# Side-chain swaps in a nanobody against quinol monooxygenase YgiN

A surface made of both helices and strands poses a mixed chemical problem. Helices present mostly side chains, while an exposed strand can also offer backbone groups that need hydrogen-bond partners once water is displaced. The site considered here, on quinol monooxygenase YgiN from Actinomycetes, has both elements and mingles small nonpolar residues with charged ones. A binder must cover the former without burying the latter unpaired.

Target sequence: MAHTALLHVTAKPGRGSEVISYYQATLSATRSRPGLIGLRVVRNVEDVNKFLLIEQWDSKADQAAYAEWRSTTPEVMAAFGEMIDSFSLDWWDEVNA

Starting nanobody (VHH): AVQLQASGGGFVQPGGSLRLSCAASGFTGKISQMGWFRQAPGKEREFVSAINWSLGITYYADSVKGRFTISRDNSKNTVYLQMNSLRAEDTATYYCAAIILDYEDWDGDLYWGQGTQVTVSS

Predicted structure:
Amino acid sequence: MAHTALLHVTAKPGRGSEVISYYQATLSATRSRPGLIGLRVVRNVEDVNKFLLIEQWDSKADQAAYAEWRSTTPEVMAAFGEMIDSFSLDWWDEVNA
Amino acid sequence: AVQLQASGGGFVQPGGSLRLSCAASGFTGKISQMGWFRQAPGKEREFVSAINWSLGITYYADSVKGRFTISRDNSKNTVYLQMNSLRAEDTATYYCAAIILDYEDWDGDLYWGQGTQVTVSS
């Protein structure tokens, strides 16, 4: 059963291209993490500063291990604080529909 | 509600020292990282330092390396910033920030404190 994590990211006005560049530089390591089934990055059509990372995981434990590993990367706080107004993460289970 | 209470700012002469602290409360999850940012009037907020909560790994902006030291006290959910050899360009409002993850509610956010003023002037 796949578990979906949605990471909602809002860039500071005018900083959306930096968010894209950051993910271009960092997500190859993410795509190699154990248990990641799929990863898509999309931008809101009405607000070019809003992004959504759609992460599909085999287990929530694999995503928790990834989040802990990501938190050991010192540049995460710097990147988010300098180019991001806000972010949030929530979880969605697949339903058989 | 999550609260980040920062303190320890003040007025100091060049070459002096200050120690900032920031206590996190009002959450049920786990702190992932805590850190410090600063904003001088008319400038954008800039990163100063961060610490990974579980492993204690630290990171510093180049402009403060060797002068500032970040640390934490897990039992008090508190992060500290020891600022030595202060310069006029360190004058800013210093903001505490935290990434807090709540696996029970399956969410997480970046949180900001109100800020504490640091003024370095002769």
């Amino acid at each position: 059963m796949a578990h979906t994590a949605l990471l909602h990211v809002t860039a500071k006005p005018g900083r959306g291209s930096e968010v894209i560049s950051y993910y271009q530089a960092t997500l190859s390591a993410t795509r190699s993490r154990p248990g990641l089934i799929g990863l898509r990055v999309v931008r809101n059509v009405e607000d070019v500063n809003k992004f959504l990372l759609i992460e599909q995981w085999d287990s929530k434990a694999d995503q928790a291990a990834y989040a802990e590993w990501r938190s050991t990367t010192p540049e995460v706080m710097a990147a988010f604080g300098e180019m991001i107004d806000s972010f949030s993460l929530d979880w969605w289970d697949e339903v058989n529909a | 509600a999550v609260q980040l209470q920062a303190s320890g700012g003040g007025f100091v002469q060049p070459g002096g020292s200050l120690r900032l602290s920031c206590a996190a409360s009002g959450f049920t999850g786990k702190i992932s990282q805590m850190g410090w940012f600063r904003q001088a009037p008319g400038k954008e907020r800039e990163f100063v330092s961060a610490i990974n909560w579980s492993l204690g790994i630290t990171y510093y902006a180049d402009s403060v390396k060797g002068r500032f030291t970040i640390s934490r006290d897990n039992s008090k959910n508190t992060v500290y910033l020891q600022m030595n050899s202060l310069r006029a360009e360190d004058t800013a409002t210093y903001y505490c920030a935290a990434i807090i993850l709540d696996y029970e509610d399956w969410d997480g956010d970046l949180y900001w404190g109100q800020g504490t003023q640091v003024t370095v002037s002769s």

Residues are numbered sequentially along each chain, not by an antibody scheme. Every structure and outcome below reflects a computed prediction of the interface, and none is a laboratory measurement. Each mutant is compared with the parent sequence, meaning the best design up to that point. The starting nanobody has no reliably predicted position on the target.

## D to N at position 107 and L to R at position 110

Swapping D to N at position 107 and L to R at position 110 gives a predicted loss. The pair removes a negative charge from the binder's CDR3 loop and puts a positive one in place of a hydrophobic side chain. Neither complex is modelled with confidence, so contacts cannot explain the result.

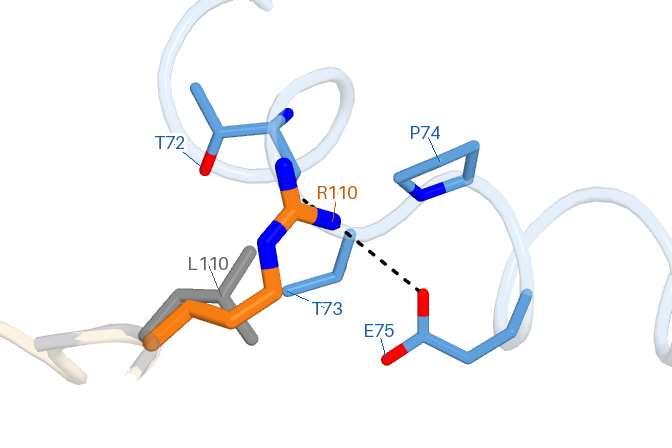
L to R at position 110, with the old binder laid onto the new pose, the old side chain gray, the new one orange and target T72, T73, P74 and E75 blue. In every panel, a dashed line is a polar contact in that particular model; the text goes by what most predictions agree on, which may be fewer bonds.

## T to I at position 58 and Y to S at position 103

The mutant with T to I at position 58 and Y to S at position 103 also shows a predicted loss. CDR2 gives up a hydroxyl and CDR3 an aromatic ring, but the nanobody's placement stays uncertain, and neither change can be tied to a contact.

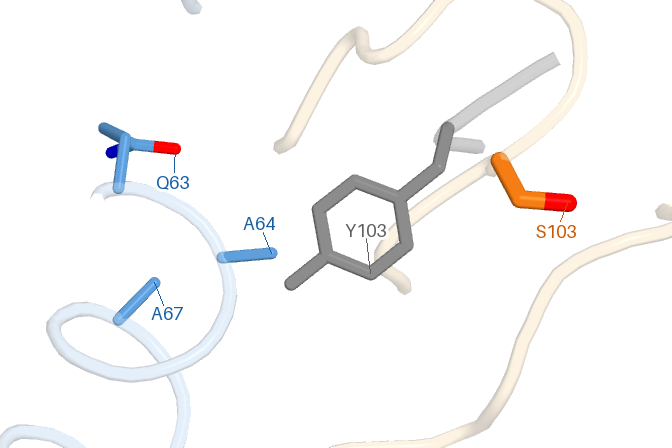
Y to S at position 103, near target Q63, A64 and A67.

## S to F at position 32 and S to P at position 54

With S to F at position 32 and S to P at position 54, the outcome is a predicted loss. Phenylalanine adds bulk to CDR1, and proline restricts the backbone of CDR2. Without a dependable pose, the cause remains open.

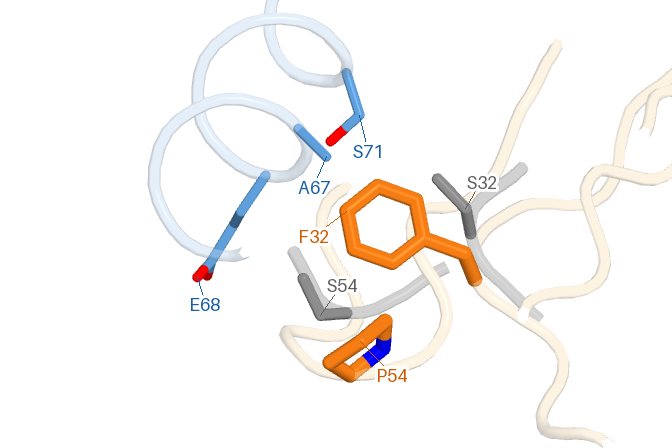
S to F at position 32 and S to P at position 54, with target A67, E68 and S71.

## T to V at position 58 and W to P at position 106

Combining T to V at position 58 with W to P at position 106 brings a predicted loss. The CDR2 swap preserves shape, whereas the CDR3 swap trades a large aromatic group for a backbone constraint. Again there is no trustworthy interface to interpret, and the starting design remains the parent sequence.

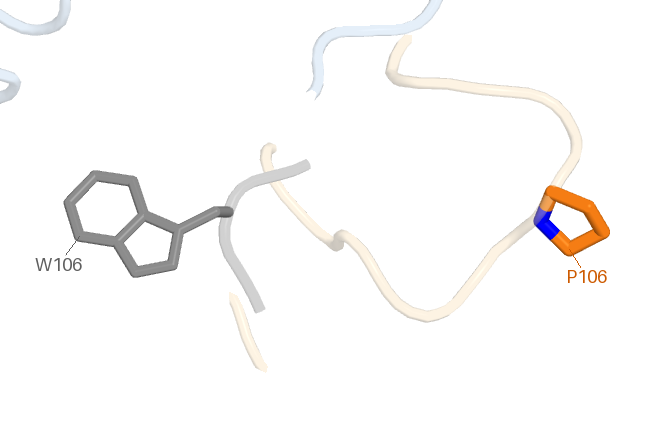
W to P at position 106, with the old binder laid onto the new pose.

## S to L at position 32 and L to R at position 101

Swapping S to L at position 32 and L to R at position 101 produces a large predicted gain. The nanobody now takes a defined position, with R101 of its CDR3 resting against target A64 and L32 of its CDR1 grazing target A67, E68 and S71.

Both residues face helical surface. Leucine can cover the nonpolar parts of side chains there, and arginine can lay its hydrocarbon stem on an alanine while keeping its charged tip in polar surroundings. This may underlie the gain, although the two contributions cannot be separated. Both swaps enter the parent sequence.

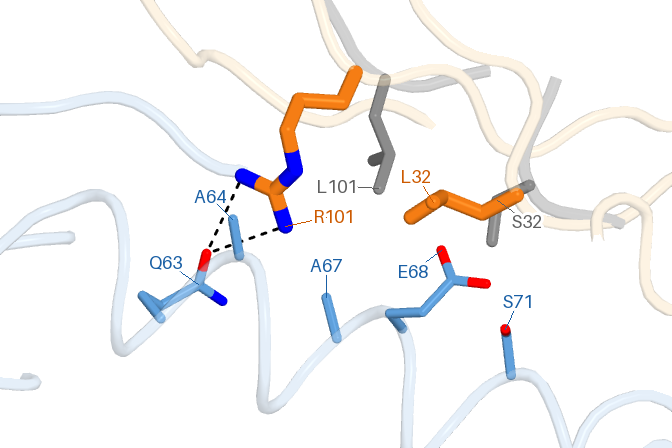
S to L at position 32 and L to R at position 101, with target Q63, A64, A67, E68 and S71.

## L to W at position 110

On its own, L to W at position 110 causes a large predicted loss. In the parent sequence, this CDR3 leucine lies against target F87, and their backbones share a hydrogen bond, as paired strands do. With tryptophan, the nanobody can no longer be placed reliably. The rigid indole probably does not fit where leucine does while the backbones stay close enough to pair.

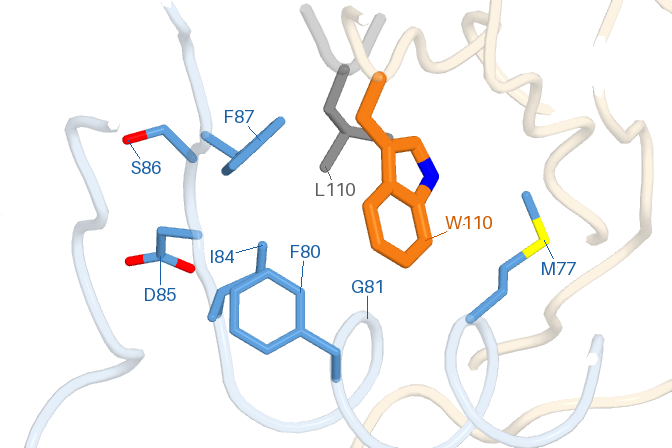
L to W at position 110, among target M77, F80, G81, I84 and F87.

## W to G at position 106

Changing W to G at position 106 leads to a large predicted loss. The CDR3 tryptophan spans target K60, A61, A64 and W91, and its backbone forms a hydrogen bond to that W91. Glycine only brushes target L89.

Farther away, binder R45 loses its hydrogen bond to the backbone of target G81, and binder N52 and I57 lose their packing against target S71 and T72, respectively. Binder L55 meets T72 instead. Such widespread change suggests that the tryptophan helps set the orientation of the whole nanobody.

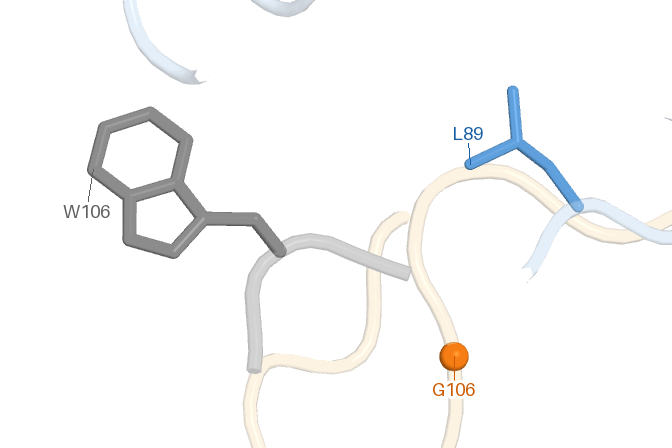
W to G at position 106, with target L89 and the old binder superposed on the new pose.

## D to T at position 105

The single swap of D to T at position 105 yields a predicted gain. Either residue in this CDR3 position makes only marginal contact with target K60 and W91, so the contacts do not explain it. Removing one charge from an acidic stretch of the loop may ease internal repulsion. T105 is carried forward.

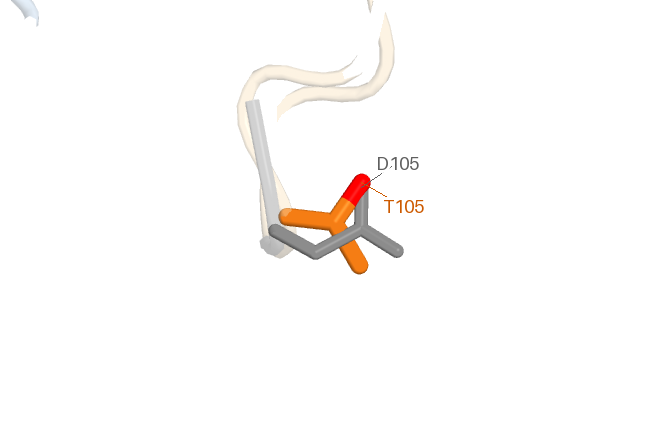
D to T at position 105 of the nanobody.

## T to N at position 58 and W to Q at position 106

Together, T to N at position 58 and W to Q at position 106 give a predicted loss. Binder position 58 stays at the fringe of target P74. Binder Q106 keeps the packing with target K60 and W91 and the hydrogen bond to W91, but no longer covers target A61 and A64. Its narrower, more polar side chain is a plausible cause, though the other swap may contribute.

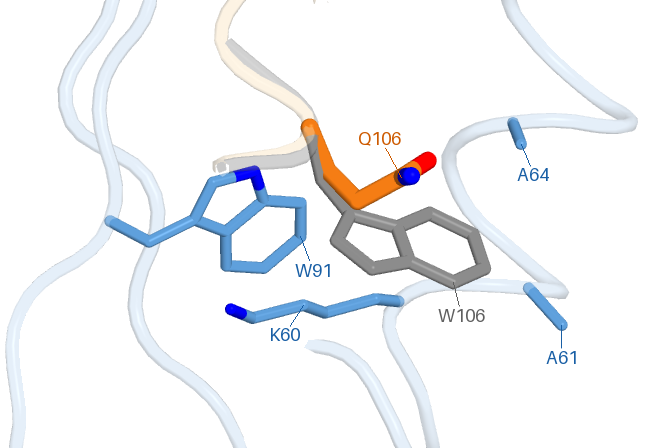
W to Q at position 106, with target K60, A61, A64 and W91.

## I to S at position 57

Swapping I to S at position 57 results in a predicted loss. The CDR2 isoleucine sits against target T72 and P74, whereas serine scarcely reaches T72. Binder N52 also loses its packing on target S71, while binder L55 picks up contact with T72. A short polar side chain seems unable to cover the threonine methyl and proline ring offered here.

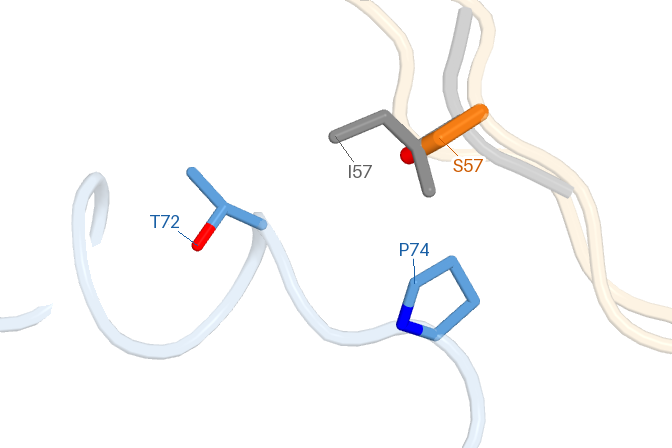
I to S at position 57, beside target T72 and P74.

## Q to P at position 33 and D to I at position 109

Q to P at position 33, paired with D to I at position 109, leaves the prediction essentially unchanged. Binder P33 in CDR1 still contacts target S71 and M77, and binder I109 in CDR3 still contacts target S88. The old side chains' hydrogen bonds to the target backbone, at S71 and L89, disappear, while binder L110 gains packing against target I84. Either those bonds matter little or the packing offsets them. Neither swap is kept.

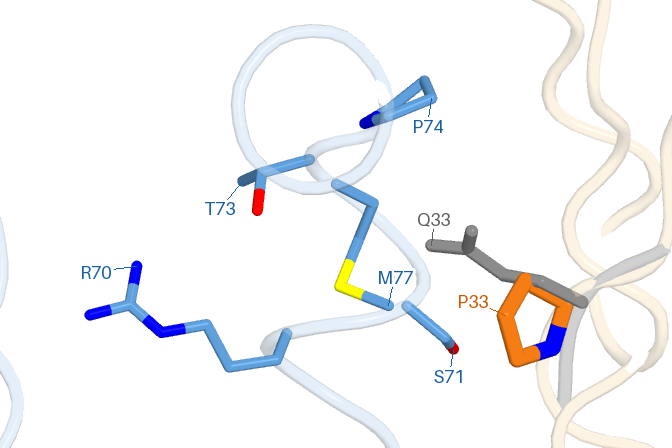
Q to P at position 33, with target R70, S71, T73, P74 and M77.

## I to V at position 57 and R to Q at position 101

For I to V at position 57 with R to Q at position 101, the result is a predicted loss. Binder V57 keeps target P74 but lets go of T72. Binder Q101 only skims target Q63 and A64, where arginine rests closely on A64. Both side chains are shorter, so reduced reach at either position could be responsible.

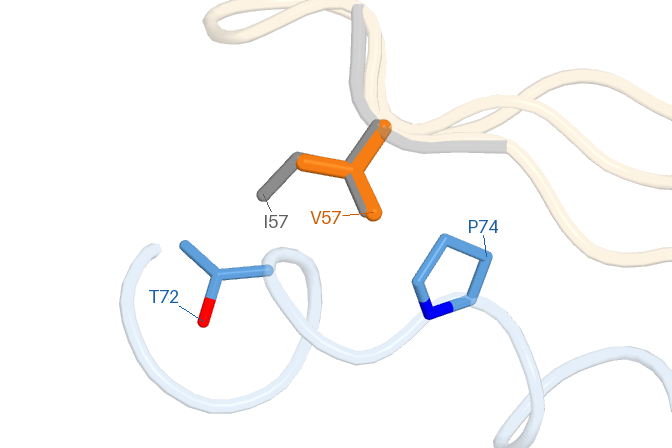
I to V at position 57, beside target T72 and P74.

## A to L at position 97 and D to L at position 107

Introducing A to L at position 97 and D to L at position 107 brings a large predicted loss. In the parent sequence, binder A97 lightly touches target M77 and binder D107 lies against target D90. The mutant has no reliable pose. Leucine might crowd the base of CDR3 or sit poorly beside the target's carboxylate, but neither idea is tested alone.

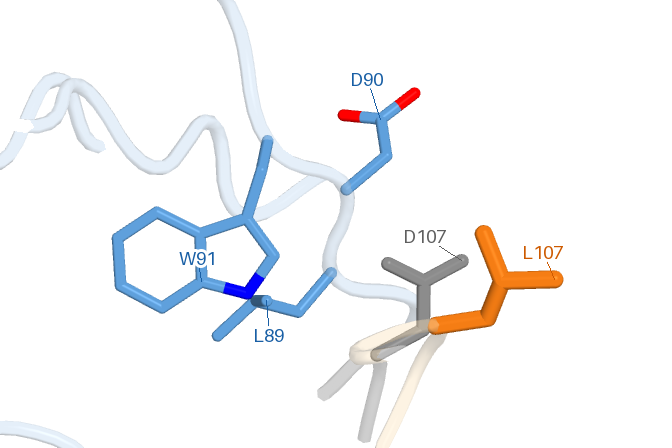
D to L at position 107, with target L89, D90 and W91.

## L to A at position 32 and D to M at position 109

The mutant carrying L to A at position 32 and D to M at position 109 shows a predicted loss. Binder A32 lacks leucine's light contacts with target A67, E68 and S71. Binder M109 stays against target S88 but cannot make aspartate's hydrogen bond to the backbone of target L89. The mutant containing I109 loses that bond at no net cost, which points tentatively to position 32.

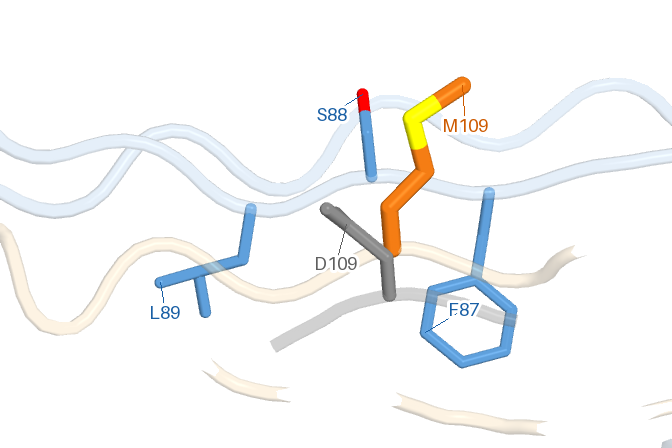
D to M at position 109, along target F87, S88 and L89.

## A to D at position 97

Taken alone, A to D at position 97 gives a large predicted loss. Alanine's slight contact with target M77 vanishes, as do the hydrogen bonds from binder S54 to target E68 and from binder W112 to the backbone of target D85. A carboxylate is costly to bury, and one at the base of CDR3 may disturb how the nanobody presents its binding surface.

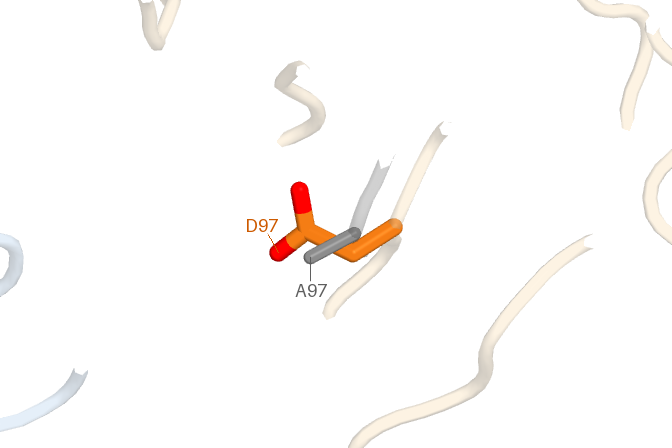
A to D at position 97 of the nanobody.

## Q to L at position 33 and W to S at position 106

Swapping Q to L at position 33 and W to S at position 106 ends in a predicted loss. Binder L33 keeps target M77 and reaches P74, but gives up glutamine's packing and hydrogen bond at target S71. Binder S106 retains none of tryptophan's contacts and merely grazes target L89, while binder D107 parts from target D90. The missing indole is the likelier cause, given the glycine mutant, although the loss here is smaller.

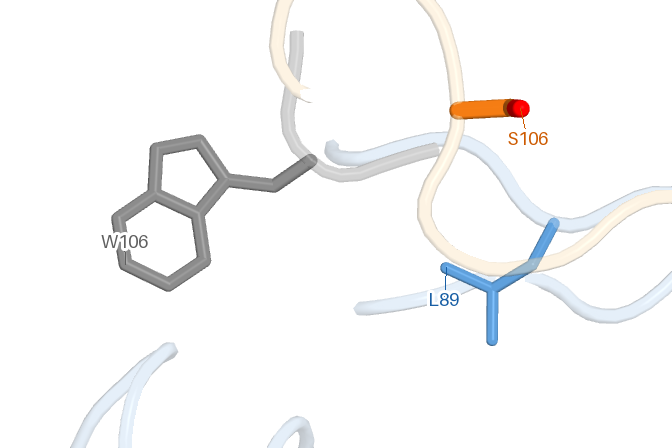
W to S at position 106, with target L89 and the old binder laid onto the new pose.

## G to M at position 35 and G to L at position 108

With G to M at position 35 and G to L at position 108, there is a predicted gain. Binder M35 in CDR1 has no consistent target contact, where glycine just reaches target M77. Binder L108 in CDR3 preserves glycine's backbone hydrogen bond with the backbone of target L89. Elsewhere, binder Q33 gains target P74 and binder W106 loses target A61.

These small shifts do not clearly account for the gain. Replacing glycines may stiffen the binder or fill space within it. Both swaps join the parent sequence.

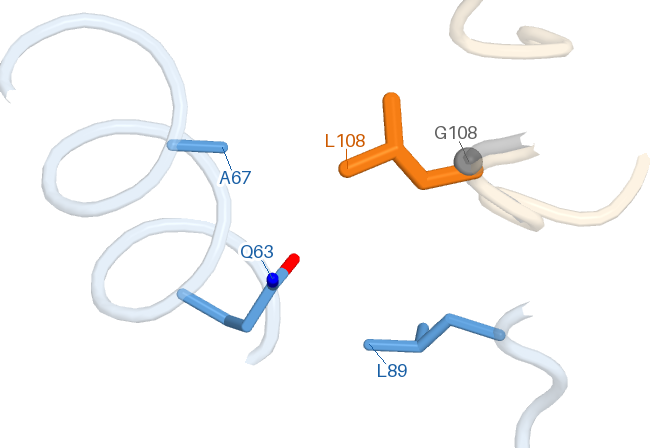
G to L at position 108, with target Q63, A67 and L89.

## N to L at position 52 and I to R at position 57

Changing N to L at position 52 and I to R at position 57, both in CDR2, produces a predicted loss. Binder N52 forms hydrogen bonds to both the backbone and side chain of target S71, whereas leucine only lies against S71 and T72. Binder R57 trades isoleucine's packing on target T72 and P74 for a hydrogen bond to the T72 backbone, and binder Q33 also loses P74. This patch appears to suit the original arrangement, polar at position 52 and nonpolar at 57.

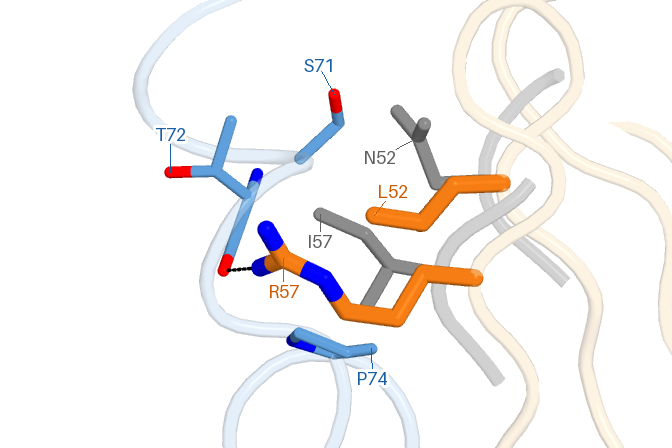
N to L at position 52 and I to R at position 57, with target S71, T72 and P74.

## The swaps carried forward

The best design overall carries S to L at position 32, G to M at position 35, L to R at position 101, D to T at position 105 and G to L at position 108. It represents a large predicted gain over the start, and its interface is modelled with confidence.

Final sequence: AVQLQASGGGFVQPGGSLRLSCAASGFTGKILQMMWFRQAPGKEREFVSAINWSLGITYYADSVKGRFTISRDNSKNTVYLQMNSLRAEDTATYYCAAIIRDYETWDLDLYWGQGTQVTVSS

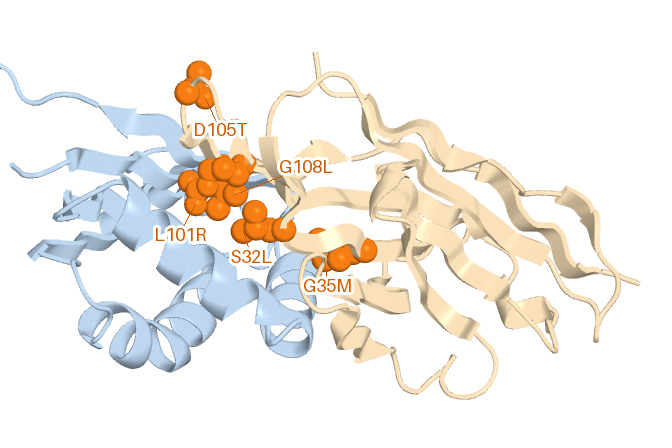
The whole final complex, with the target pale blue, the binder pale orange and the side chains that differ from the start as orange spheres.

## What this target wants from a binder

The predictions favor a CDR3 that pairs with the target's strand. Binder L108 and L110 make backbone hydrogen bonds with target L89 and F87, and framework W112 bonds to the backbone of target D85. Leucine is preferred to tryptophan at binder position 110, whereas position 106, beside target K60 and W91, does best with the large aromatic side chain.

On the helices, the favored binder has aliphatic side chains with enough reach: L32 against target A67 and E68, and I57 against target T72 and P74. Polar partners complete this face, with binder N52 bonding to target S71, and binder R101 covering target A64 while bonding to Q63. Binder positions 33 and 109 appear more tolerant.

Other modelled contacts are untested by swaps. Binder K30 and E44 form salt bridges with target E68 and R15, respectively, and the binder's aromatic F37, F47 and Y59 cover helical target residues from P74 to E82.

The predictions also favor alanine at binder position 97, threonine over aspartate at 105, and M35 with L108 over two glycines. They argue against negative charge, and possibly bulk, at 97, against an oversized side chain at 110, and against trimming the side chains at 57 and 106.